# Shaping a minibinder for GcvH

How can a helical protein grip a surface where greasy side chains lie among acidic ones? The nonpolar groups favor being covered, while carboxylates and exposed backbone atoms are costly to remove from water without a new partner. That is the problem posed by this site on the glycine cleavage system protein GcvH from Wielerella bovis.

Target sequence: MMSQIPENLAYTAEHQWLRTETNGIATIGITDYAQETLGDIIFVELPKIGDFLSAQQHAATVESVKSASDVYCPVAGEVVAINTALLDAPELANSQAYDTGWFFQIRPSADADFAALLTAEQYAKEIDE

Starting minibinder, 75 residues: SEEESEERSVERVVEVLRKYLGAGDPDRAVREFRRIFREFIRNNPDMEDKDLAKFLRRLARFFIRRLRQYLARQQ

Co-folded model of the target and the binder:
């Protein structure tokens, strides 16, 4: 099955996706490619609401049967929400990576650099190696 | 057996929660839970990943519920 890469998201080379919501909040999760590579996800650690994160700062950890992976914040911002459903059902990151399997939300800083993020096309080339 | 290994892991998680939440050290409780989680995988090399994930997710849910109850009481 081919990895899905929705056109309406921004991406990082470290396999995070970012969706900017209509209210300006950014929602962050891991890509379909990342969850496929990790296998069955068992446990996640999420950031604390109120944390101020820089671009590329470690924000979360994912533990699978096979390995652990770090999740980085794509742009600078303050954590305003975490997905508590993911704490109870980490398999949502496997089955619903771009929907109910989101990890956390930030309020981006005024100087957040969205232009540094990859488009879906650029990300597809990144994982095609 | 797998059943005995599963029972031992549950007992160890209960002990971790009692010991480290009782001591007010939730970060250590998480670290010790992760150790139990990896030991279970190592001790059951013949279990398929699907079966490992099924049990370990249940164990993690139990741990997380107890940890969140503890944290809620600290408010």
């Amino acid at each position: 099955m081919m990895s899905q890469i929705p056109e309406n998201l921004a991406y990082t080379a470290e396999h995070q996706w970012l969706r900017t919501e209509t209210n300006g909040i950014a929602t962050i999760g891991i890509t379909d490619y990342a969850q496929e590579t990790l296998g069955d996800i068992i446990f996640v650690e999420l950031p604390k609401i109120g944390d101020f994160l820089s671009a590329q700062q470690h924000a979360a950890t994912v533990e699978s049967v096979k390995s652990a992976s770090d999740v980085y914040c794509p742009v600078a911002g303050e954590v305003v929400a975490i997905n508590t459903a993911l704490l109870d059902a980490p398999e949502l990151a496997n089955s619903q990576a771009y929907d109910t399997g989101w990890f956390f939300q930030i309020r981006p800083s005024a100087d957040a650099d969205f232009a540094a993020l990859l488009t879906a096309e650029q990300y597809a080339k990144e994982i095609d190696e | 057996s797998e059943e005995e290994s599963e029972e031992r892991s549950v007992e160890r998680v209960v002990e971790v929660l009692r010991k480290y939440l009782g001591a007010g050290d939730p970060d250590r409780a998480v670290r010790e839970f992760r150790r139990i989680f990896r030991e279970f995988i190592r001790n059951n090399p013949d279990m398929e990943d699907k079966d490992l994930a099924k049990f370990l997710r249940r164990l993690a849910r139990f741990f997380i519920r107890r940890l969140r109850q503890y944290l809620a009481r600290q408010q």

The binder faces the target with its second and third helices. Opposite them are strands carrying the target's Ile42, Phe43 and Glu63, loops carrying Asp40 and Val65, and helical residues including Leu87, Asp88 and Glu91.

Every structure and every effect on binding here comes from a computer model, and none is measured. Each candidate alters the binder and is compared with the working design, the best one up to that point.

## L56M and R68A

In the third helix, Leu56 rests against the target's Ile42, and Arg68 forms a salt bridge with the target's Asp88. What happens with methionine and alanine in their places?

Prediction: The model rates this candidate far less likely to bind, and neither change is kept. Met56 still meets Ile42, but Ala68 has no lasting partner. Losing the charge pair is a plausible cause, although the methionine may share the blame.

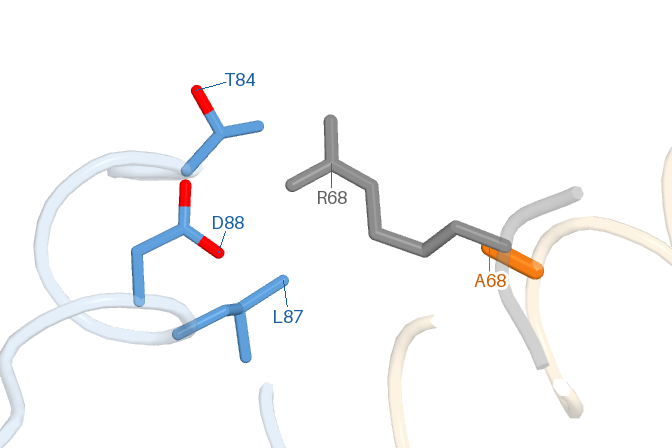
R68A near the target's Thr84, Leu87 and Asp88, with the old side chain gray, the new one orange and target residues blue. Throughout, dashed lines are the polar contacts of just the one model drawn; the text goes by what most predictions agree on, which may be fewer bonds.

## L52R

Leu52, early in the third helix, lies against the target's Val65. How does arginine fare there?

Prediction: Binding becomes far less likely, by the model, so leucine stays. The candidate cannot be placed reliably on the target. A charged group is probably a poor match for valine's hydrocarbon surface, even on an acidic protein.

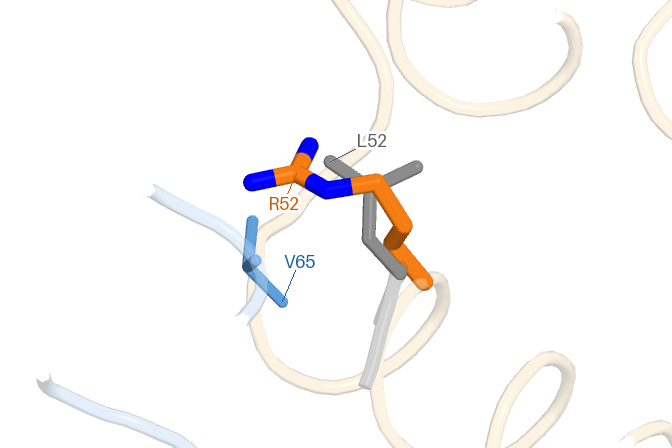
L52R, overlaid on the earlier design's pose, beside the target's Val65.

## R57S

Arg57, in the third helix, forms salt bridges with the target's Asp40 and Glu91, hydrogen bonds to Asn94 and the Ile41 backbone, and lies along Ile42. What does serine do here?

Prediction: This candidate is far less likely to bind in the model and is dropped. No trustworthy arrangement of the complex emerges. Serine presumably lacks both the reach and the charge to tie these target residues together.

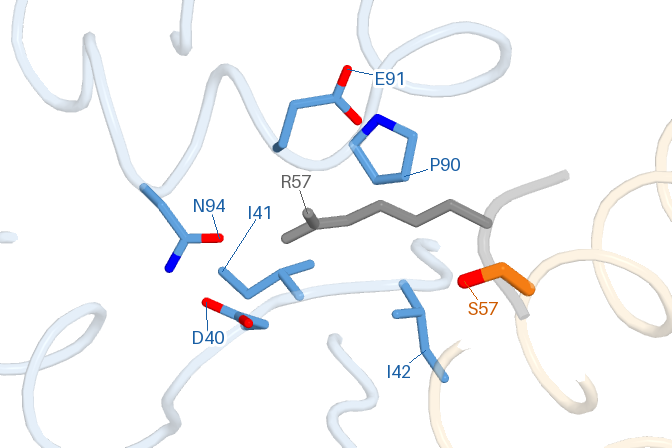
R57S among the target's Asp40, Ile41, Ile42, Glu91 and Asn94.

## A60N

Ala60, a turn further along, touches the target's Phe43 ring. What follows from a larger, polar asparagine?

Prediction: The model finds binding far more likely, and A60N enters the working design. Asn60 hydrogen bonds to the backbone of the target's Leu87, which alanine's methyl group cannot do. That bond may anchor the helix well enough to outweigh links lost elsewhere, from the binder's Arg34 to Glu45 and from its Arg38 to the Ser67 backbone.

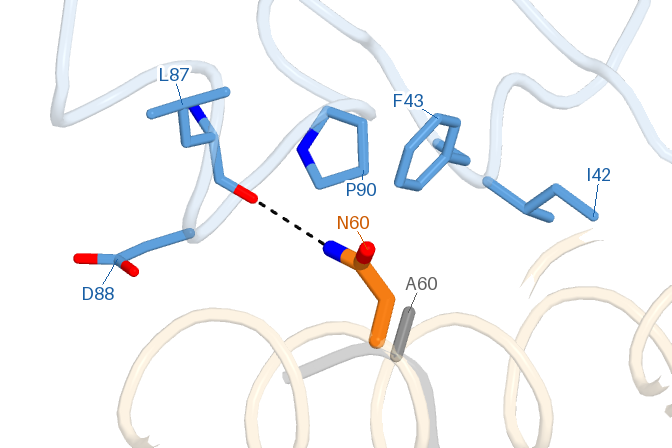
A60N near the target's Phe43, Leu87 and Pro90.

## I64Q

Ile64, in the third helix, now sits against the target's Leu87. How does glutamine compare?

Prediction: By the model, the candidate is more likely to bind, so I64Q is carried forward. Gln64 meets the same leucine, and the contacts offer no clear explanation. Perhaps a flexible chain with a neutral, polar tip suits a spot so near the target's Asp88.

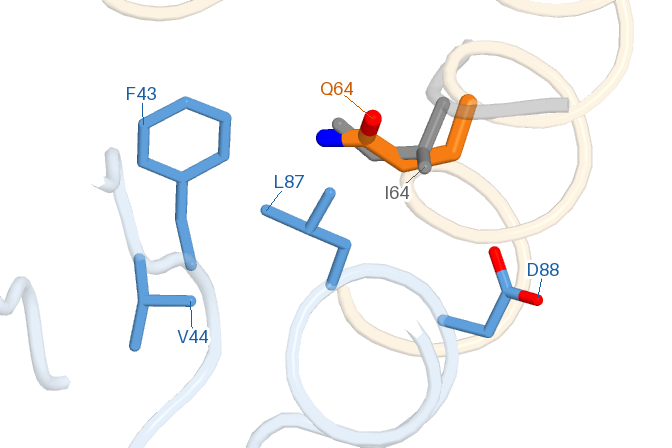
I64Q beside the target's Phe43, Val44, Leu87 and Asp88.

## D46G

Asp46 lies in the loop between the second and third helices, without a regular target partner. Does glycine make a difference?

Prediction: The modelled chance of binding hardly moves, and Asp46 remains. Gly46 is also clear of the target, so the lost charge and added flexibility seem to matter little.

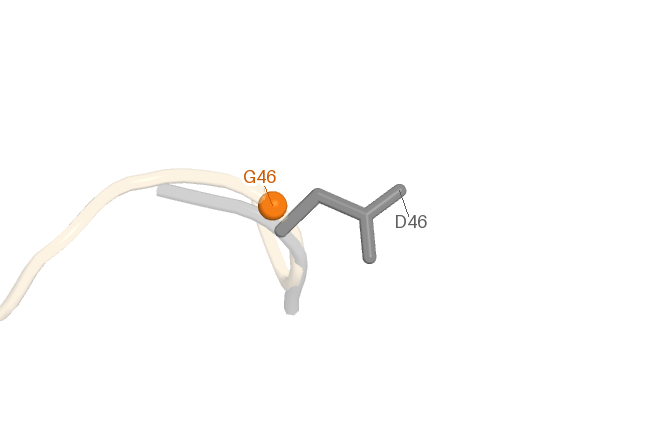
D46G, with no target residue close enough to be drawn.

## L71R

Leu71, near the end of the third helix, makes no sustained contact with the target. What is the effect of arginine?

Prediction: The candidate is about as likely to bind as before, by the model, and is not adopted. Arg71 finds no partner either. Extra positive charge apparently does little without an acid within reach.

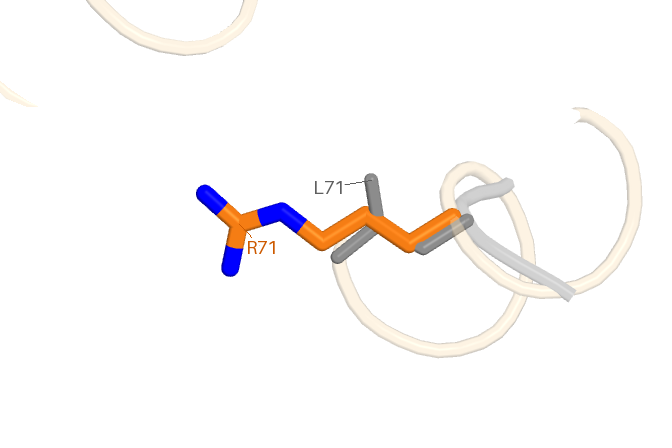
L71R, with no target residue near enough to appear.

## R34T

From the second helix, Arg34 leans on the target's Phe43 and forms salt bridges with Glu45 and Glu63 in the working design. What comes of threonine here?

Prediction: The modelled likelihood of binding falls sharply, so Arg34 stays. Thr34 still touches Phe43 but engages neither glutamate. This suggests that the position needs a long, positive side chain to serve both the ring and the acids.

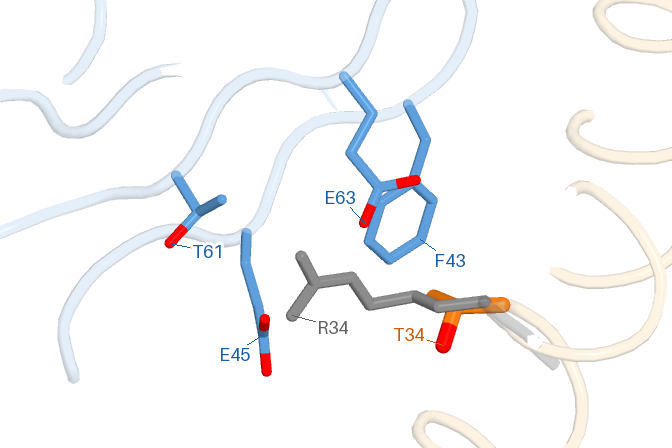
R34T facing the target's Phe43, Glu45, Thr61 and Glu63.

## Q64F

Gln64 of the third helix contacts the target's Leu87. How does an aromatic ring fare in its place?

Prediction: The model judges the candidate far less likely to bind, and glutamine is retained. Phe64 touches both Phe43 and Leu87 on the target, but the binder's Ile41 loses contact with Val65. The rigid ring may push the helices out of position, so more local contact need not mean a better fit.

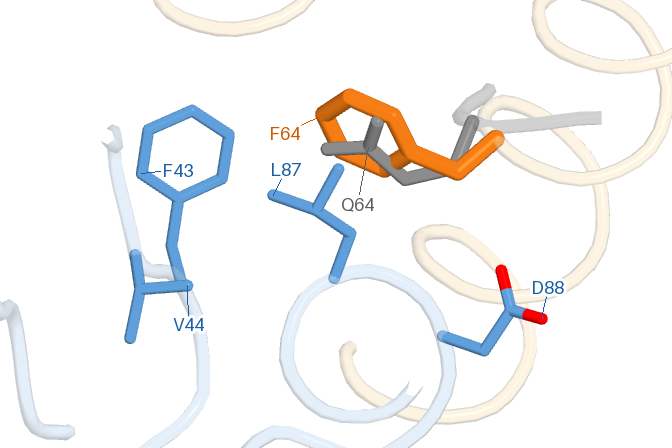
Q64F near the target's Phe43, Val44, Leu87 and Asp88.

## R38M

Arg38, in the second helix, pairs with the target's Glu63. What happens with methionine, which is long but uncharged?

Prediction: Binding is less likely, according to the model, and the change is set aside. Met38 has no consistent partner, and the binder's Ile41 and Leu52 come away from the target's Val65. In this design, the salt bridge may help hold that end of the interface together.

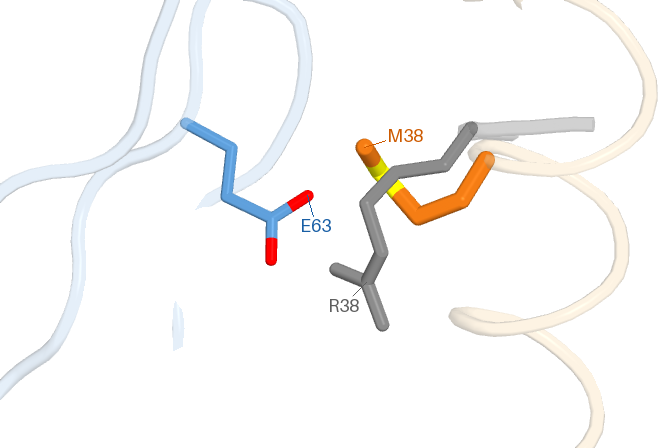
R38M opposite the target's Glu63.

## V30I

Val30, in the second helix, only grazes the target's Phe43 and Glu45. What does the slightly larger isoleucine do?

Prediction: The model sees essentially the same chance of binding, and Val30 remains. Ile30 brushes those residues just as lightly, so an extra carbon seems too little to matter at this edge.

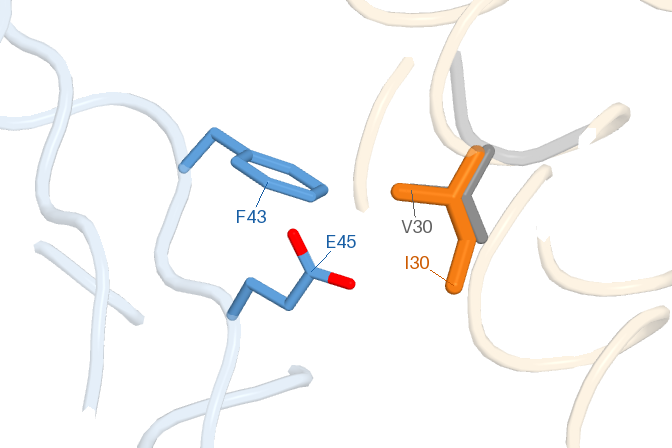
V30I near the target's Phe43 and Glu45.

## R57K

Arg57 currently pairs with the target's Glu91, hydrogen bonds to Asn94 and the Ile41 backbone, and lies over Ile42. How does lysine, with the same charge, compare?

Prediction: This candidate is far less likely to bind, by the model, and is discarded. Lys57 keeps only the contact with Ile42. Together with the serine result, this points to arginine's broad, flat guanidinium group, which can donate hydrogen bonds in several directions at once.

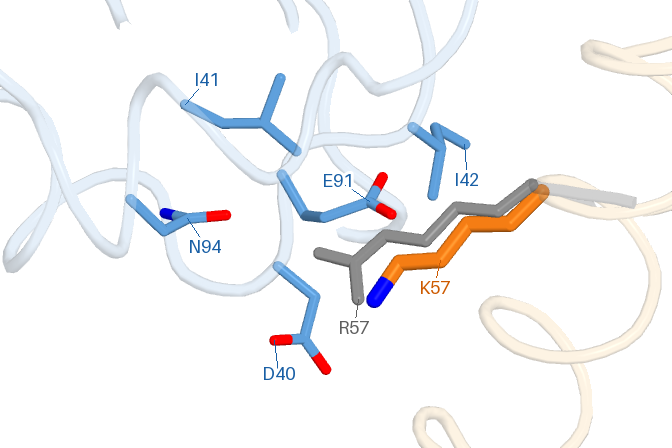
R57K among the target's Asp40, Ile41, Ile42, Glu91 and Asn94.

## F37N and R66Q

Phe37, in the second helix, covers the target's Ile42 and Phe43, while Arg66, in the third, has no stable target contact. What results from asparagine and glutamine in these places?

Prediction: The model considers binding more likely, and both changes join the working design. Asn37 touches only Ile42, Gln66 stays off the target, and the binder's Arg38 loses its salt bridge with Glu63. These contacts do not explain the gain, and neither change can be credited alone.

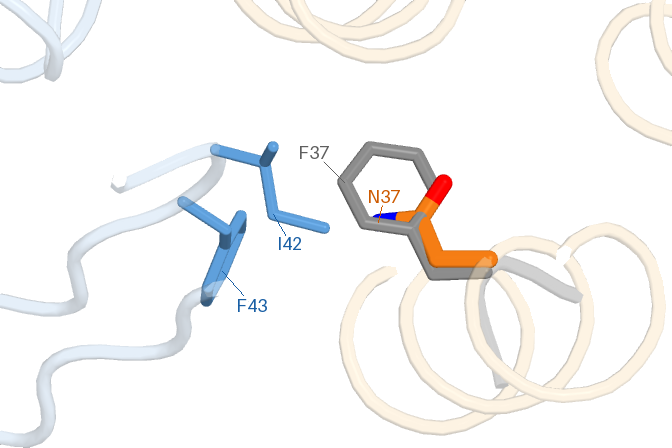
F37N beside the target's Ile42 and Phe43.

## A53V and Q64E

Along the third helix, Ala53 touches the target's Asp40, and Gln64 touches its Leu87. How do valine and glutamate fare together?

Prediction: The pair leaves the binder less likely to bind in the model, so neither is kept. Both retain their partners, but the binder's Asn37 leaves Ile42 and its Asp49 leaves Val65. Glu64 may be repelled by the target's Asp88, or Val53 may crowd Asp40; this candidate cannot separate the two.

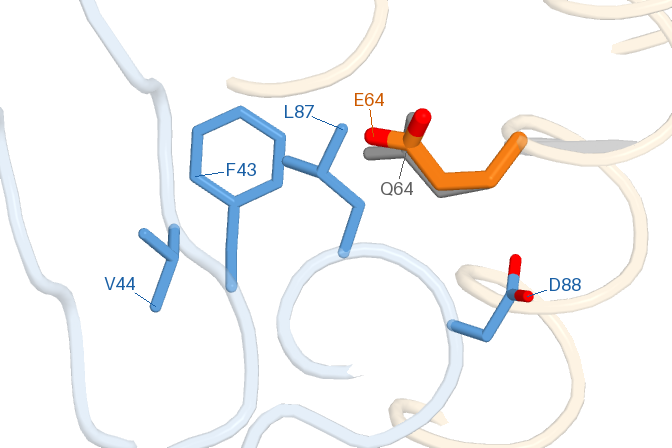
Q64E near the target's Phe43, Val44, Leu87 and Asp88.

## L52P

Leu52 still lies against the target's Val65. What does proline do at this point in the third helix?

Prediction: The modelled chance of binding drops, and Leu52 stays. Pro52 scarcely reaches Val65, the binder's Asp49 loses that contact, and its Asp51 comes near the target's like-charged Asp40. Proline probably distorts the helix while supplying less nonpolar cover.

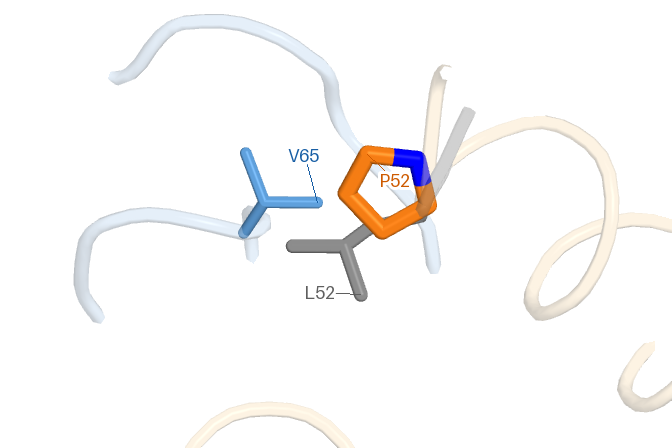
L52P beside the target's Val65.

## R61V

Arg61, in the third helix, is only in glancing contact with the target's Asp88 and Glu91. What follows from valine?

Prediction: The model rates binding about equally likely, and the working design stands. Val61 just skims Asp88. An arginine that is merely near acids seems to contribute little.

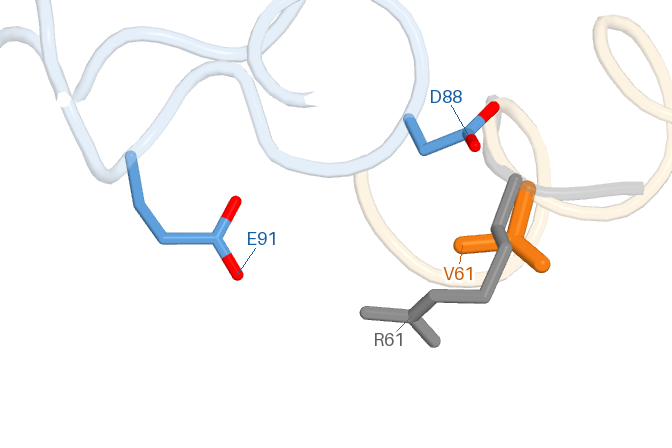
R61V near the target's Asp88 and Glu91.

## D49Y

Asp49, at the start of the third helix, rests on the target's Val65. How does tyrosine compare?

Prediction: Binding is neither more nor less likely to any clear degree, by the model, so Asp49 remains. Tyr49 reaches the target's Lys66 as well as Val65. This rim position appears to tolerate quite different side chains.

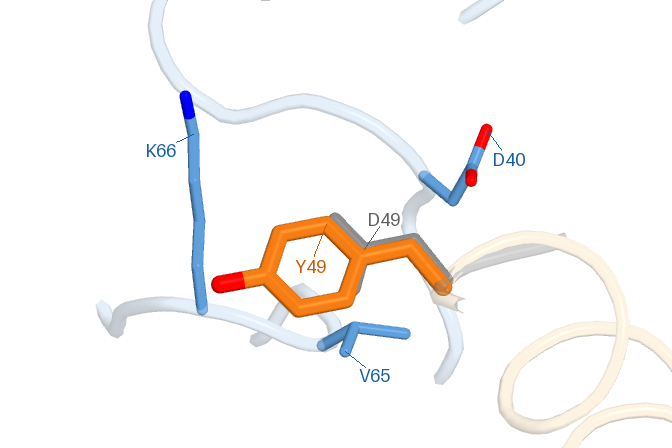
D49Y near the target's Asp40, Val65 and Lys66.

## R38L and N60F

Arg38, in the second helix, now hydrogen bonds to the target's Ser64 backbone, and Asn60, in the third, to its Leu87 backbone. What happens with leucine and phenylalanine instead?

Prediction: The modelled likelihood of binding stays about level, and neither change is adopted. Leu38 has no settled partner, whereas Phe60 nestles among the target's Phe43, Val44, Leu87 and Pro90. The new nonpolar contact may offset the lost hydrogen bonds. Arg38 may also matter less now that its salt bridge has gone, but the effects cannot be separated.

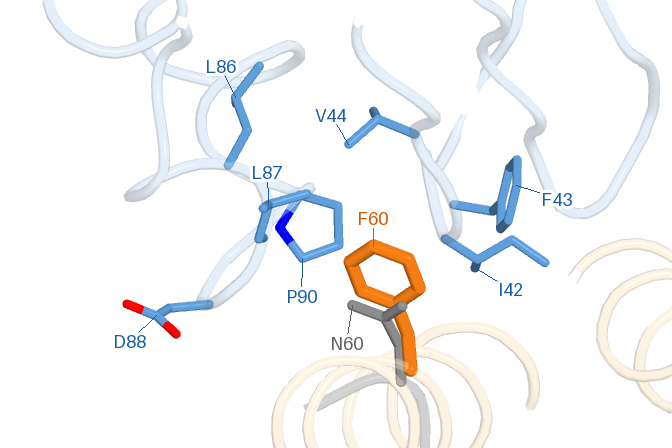
N60F among the target's Phe43, Val44, Leu87 and Pro90.

## L52F

Leu52 of the third helix contacts the target's Val65. What is the effect of the bulkier phenylalanine?

Prediction: The candidate is roughly as likely to bind, by the model, and leucine is kept. Phe52 also meets Val65, while the binder's Asp49 loses that contact and its Arg38 regains Glu63. Alongside the arginine and proline results, this suggests that a sizeable, helix-compatible nonpolar residue is what counts.

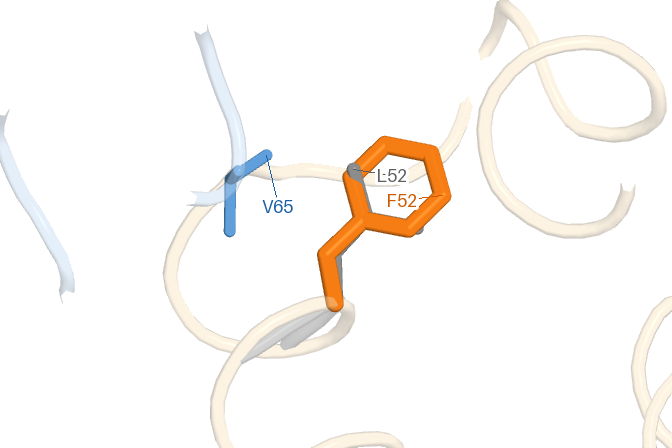
L52F beside the target's Val65.

## The final design

The best design overall carries F37N, A60N, I64Q and R66Q. The model finds it far more likely to bind than the starting design and is confident in the interface.

Final sequence: SEEESEERSVERVVEVLRKYLGAGDPDRAVREFRRINREFIRNNPDMEDKDLAKFLRRLNRFFQRQLRQYLARQQ

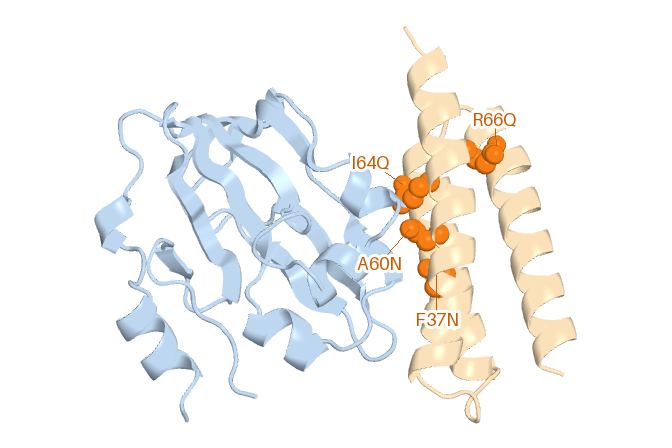
The whole final complex, with the target pale blue, the binder pale orange and side chains that differ from the start as orange spheres.

## What this target wants from a binder

The predictions favor arginine where it engages the target's acids directly. Binder Arg57 links Glu91, Asn94 and the Ile41 backbone, and neither serine nor lysine replaces it. Arg34 spans Phe43 and Glu63. Arg68, paired with Asp88, and Arg38, bonded to the Ser64 backbone, also look worth keeping, though the evidence is less clear.

Nonpolar binder residues cover the target's greasy patches in the model: Phe33 on Phe43, Leu56 on Ile42, and Ile41 and Leu52 on Val65. Of these, only position 52 is varied alone, and it accepts leucine or phenylalanine. Near the target's Leu87, the predictions favor neutral amides, with Asn60 bonding to the backbone and Gln64 resting on the side chain. Asn37 and Gln66 are supported only as a pair.

The predictions argue against arginine or proline at binder position 52, phenylalanine and possibly glutamate at 64, and shortening the arginines at 34 and 57. The changes tried at 30, 46, 49, 61 and 71 make little modelled difference. Overall, the model favors well-placed polar groups around a modest nonpolar core, and extra bulk or charge alone brings no predicted gain.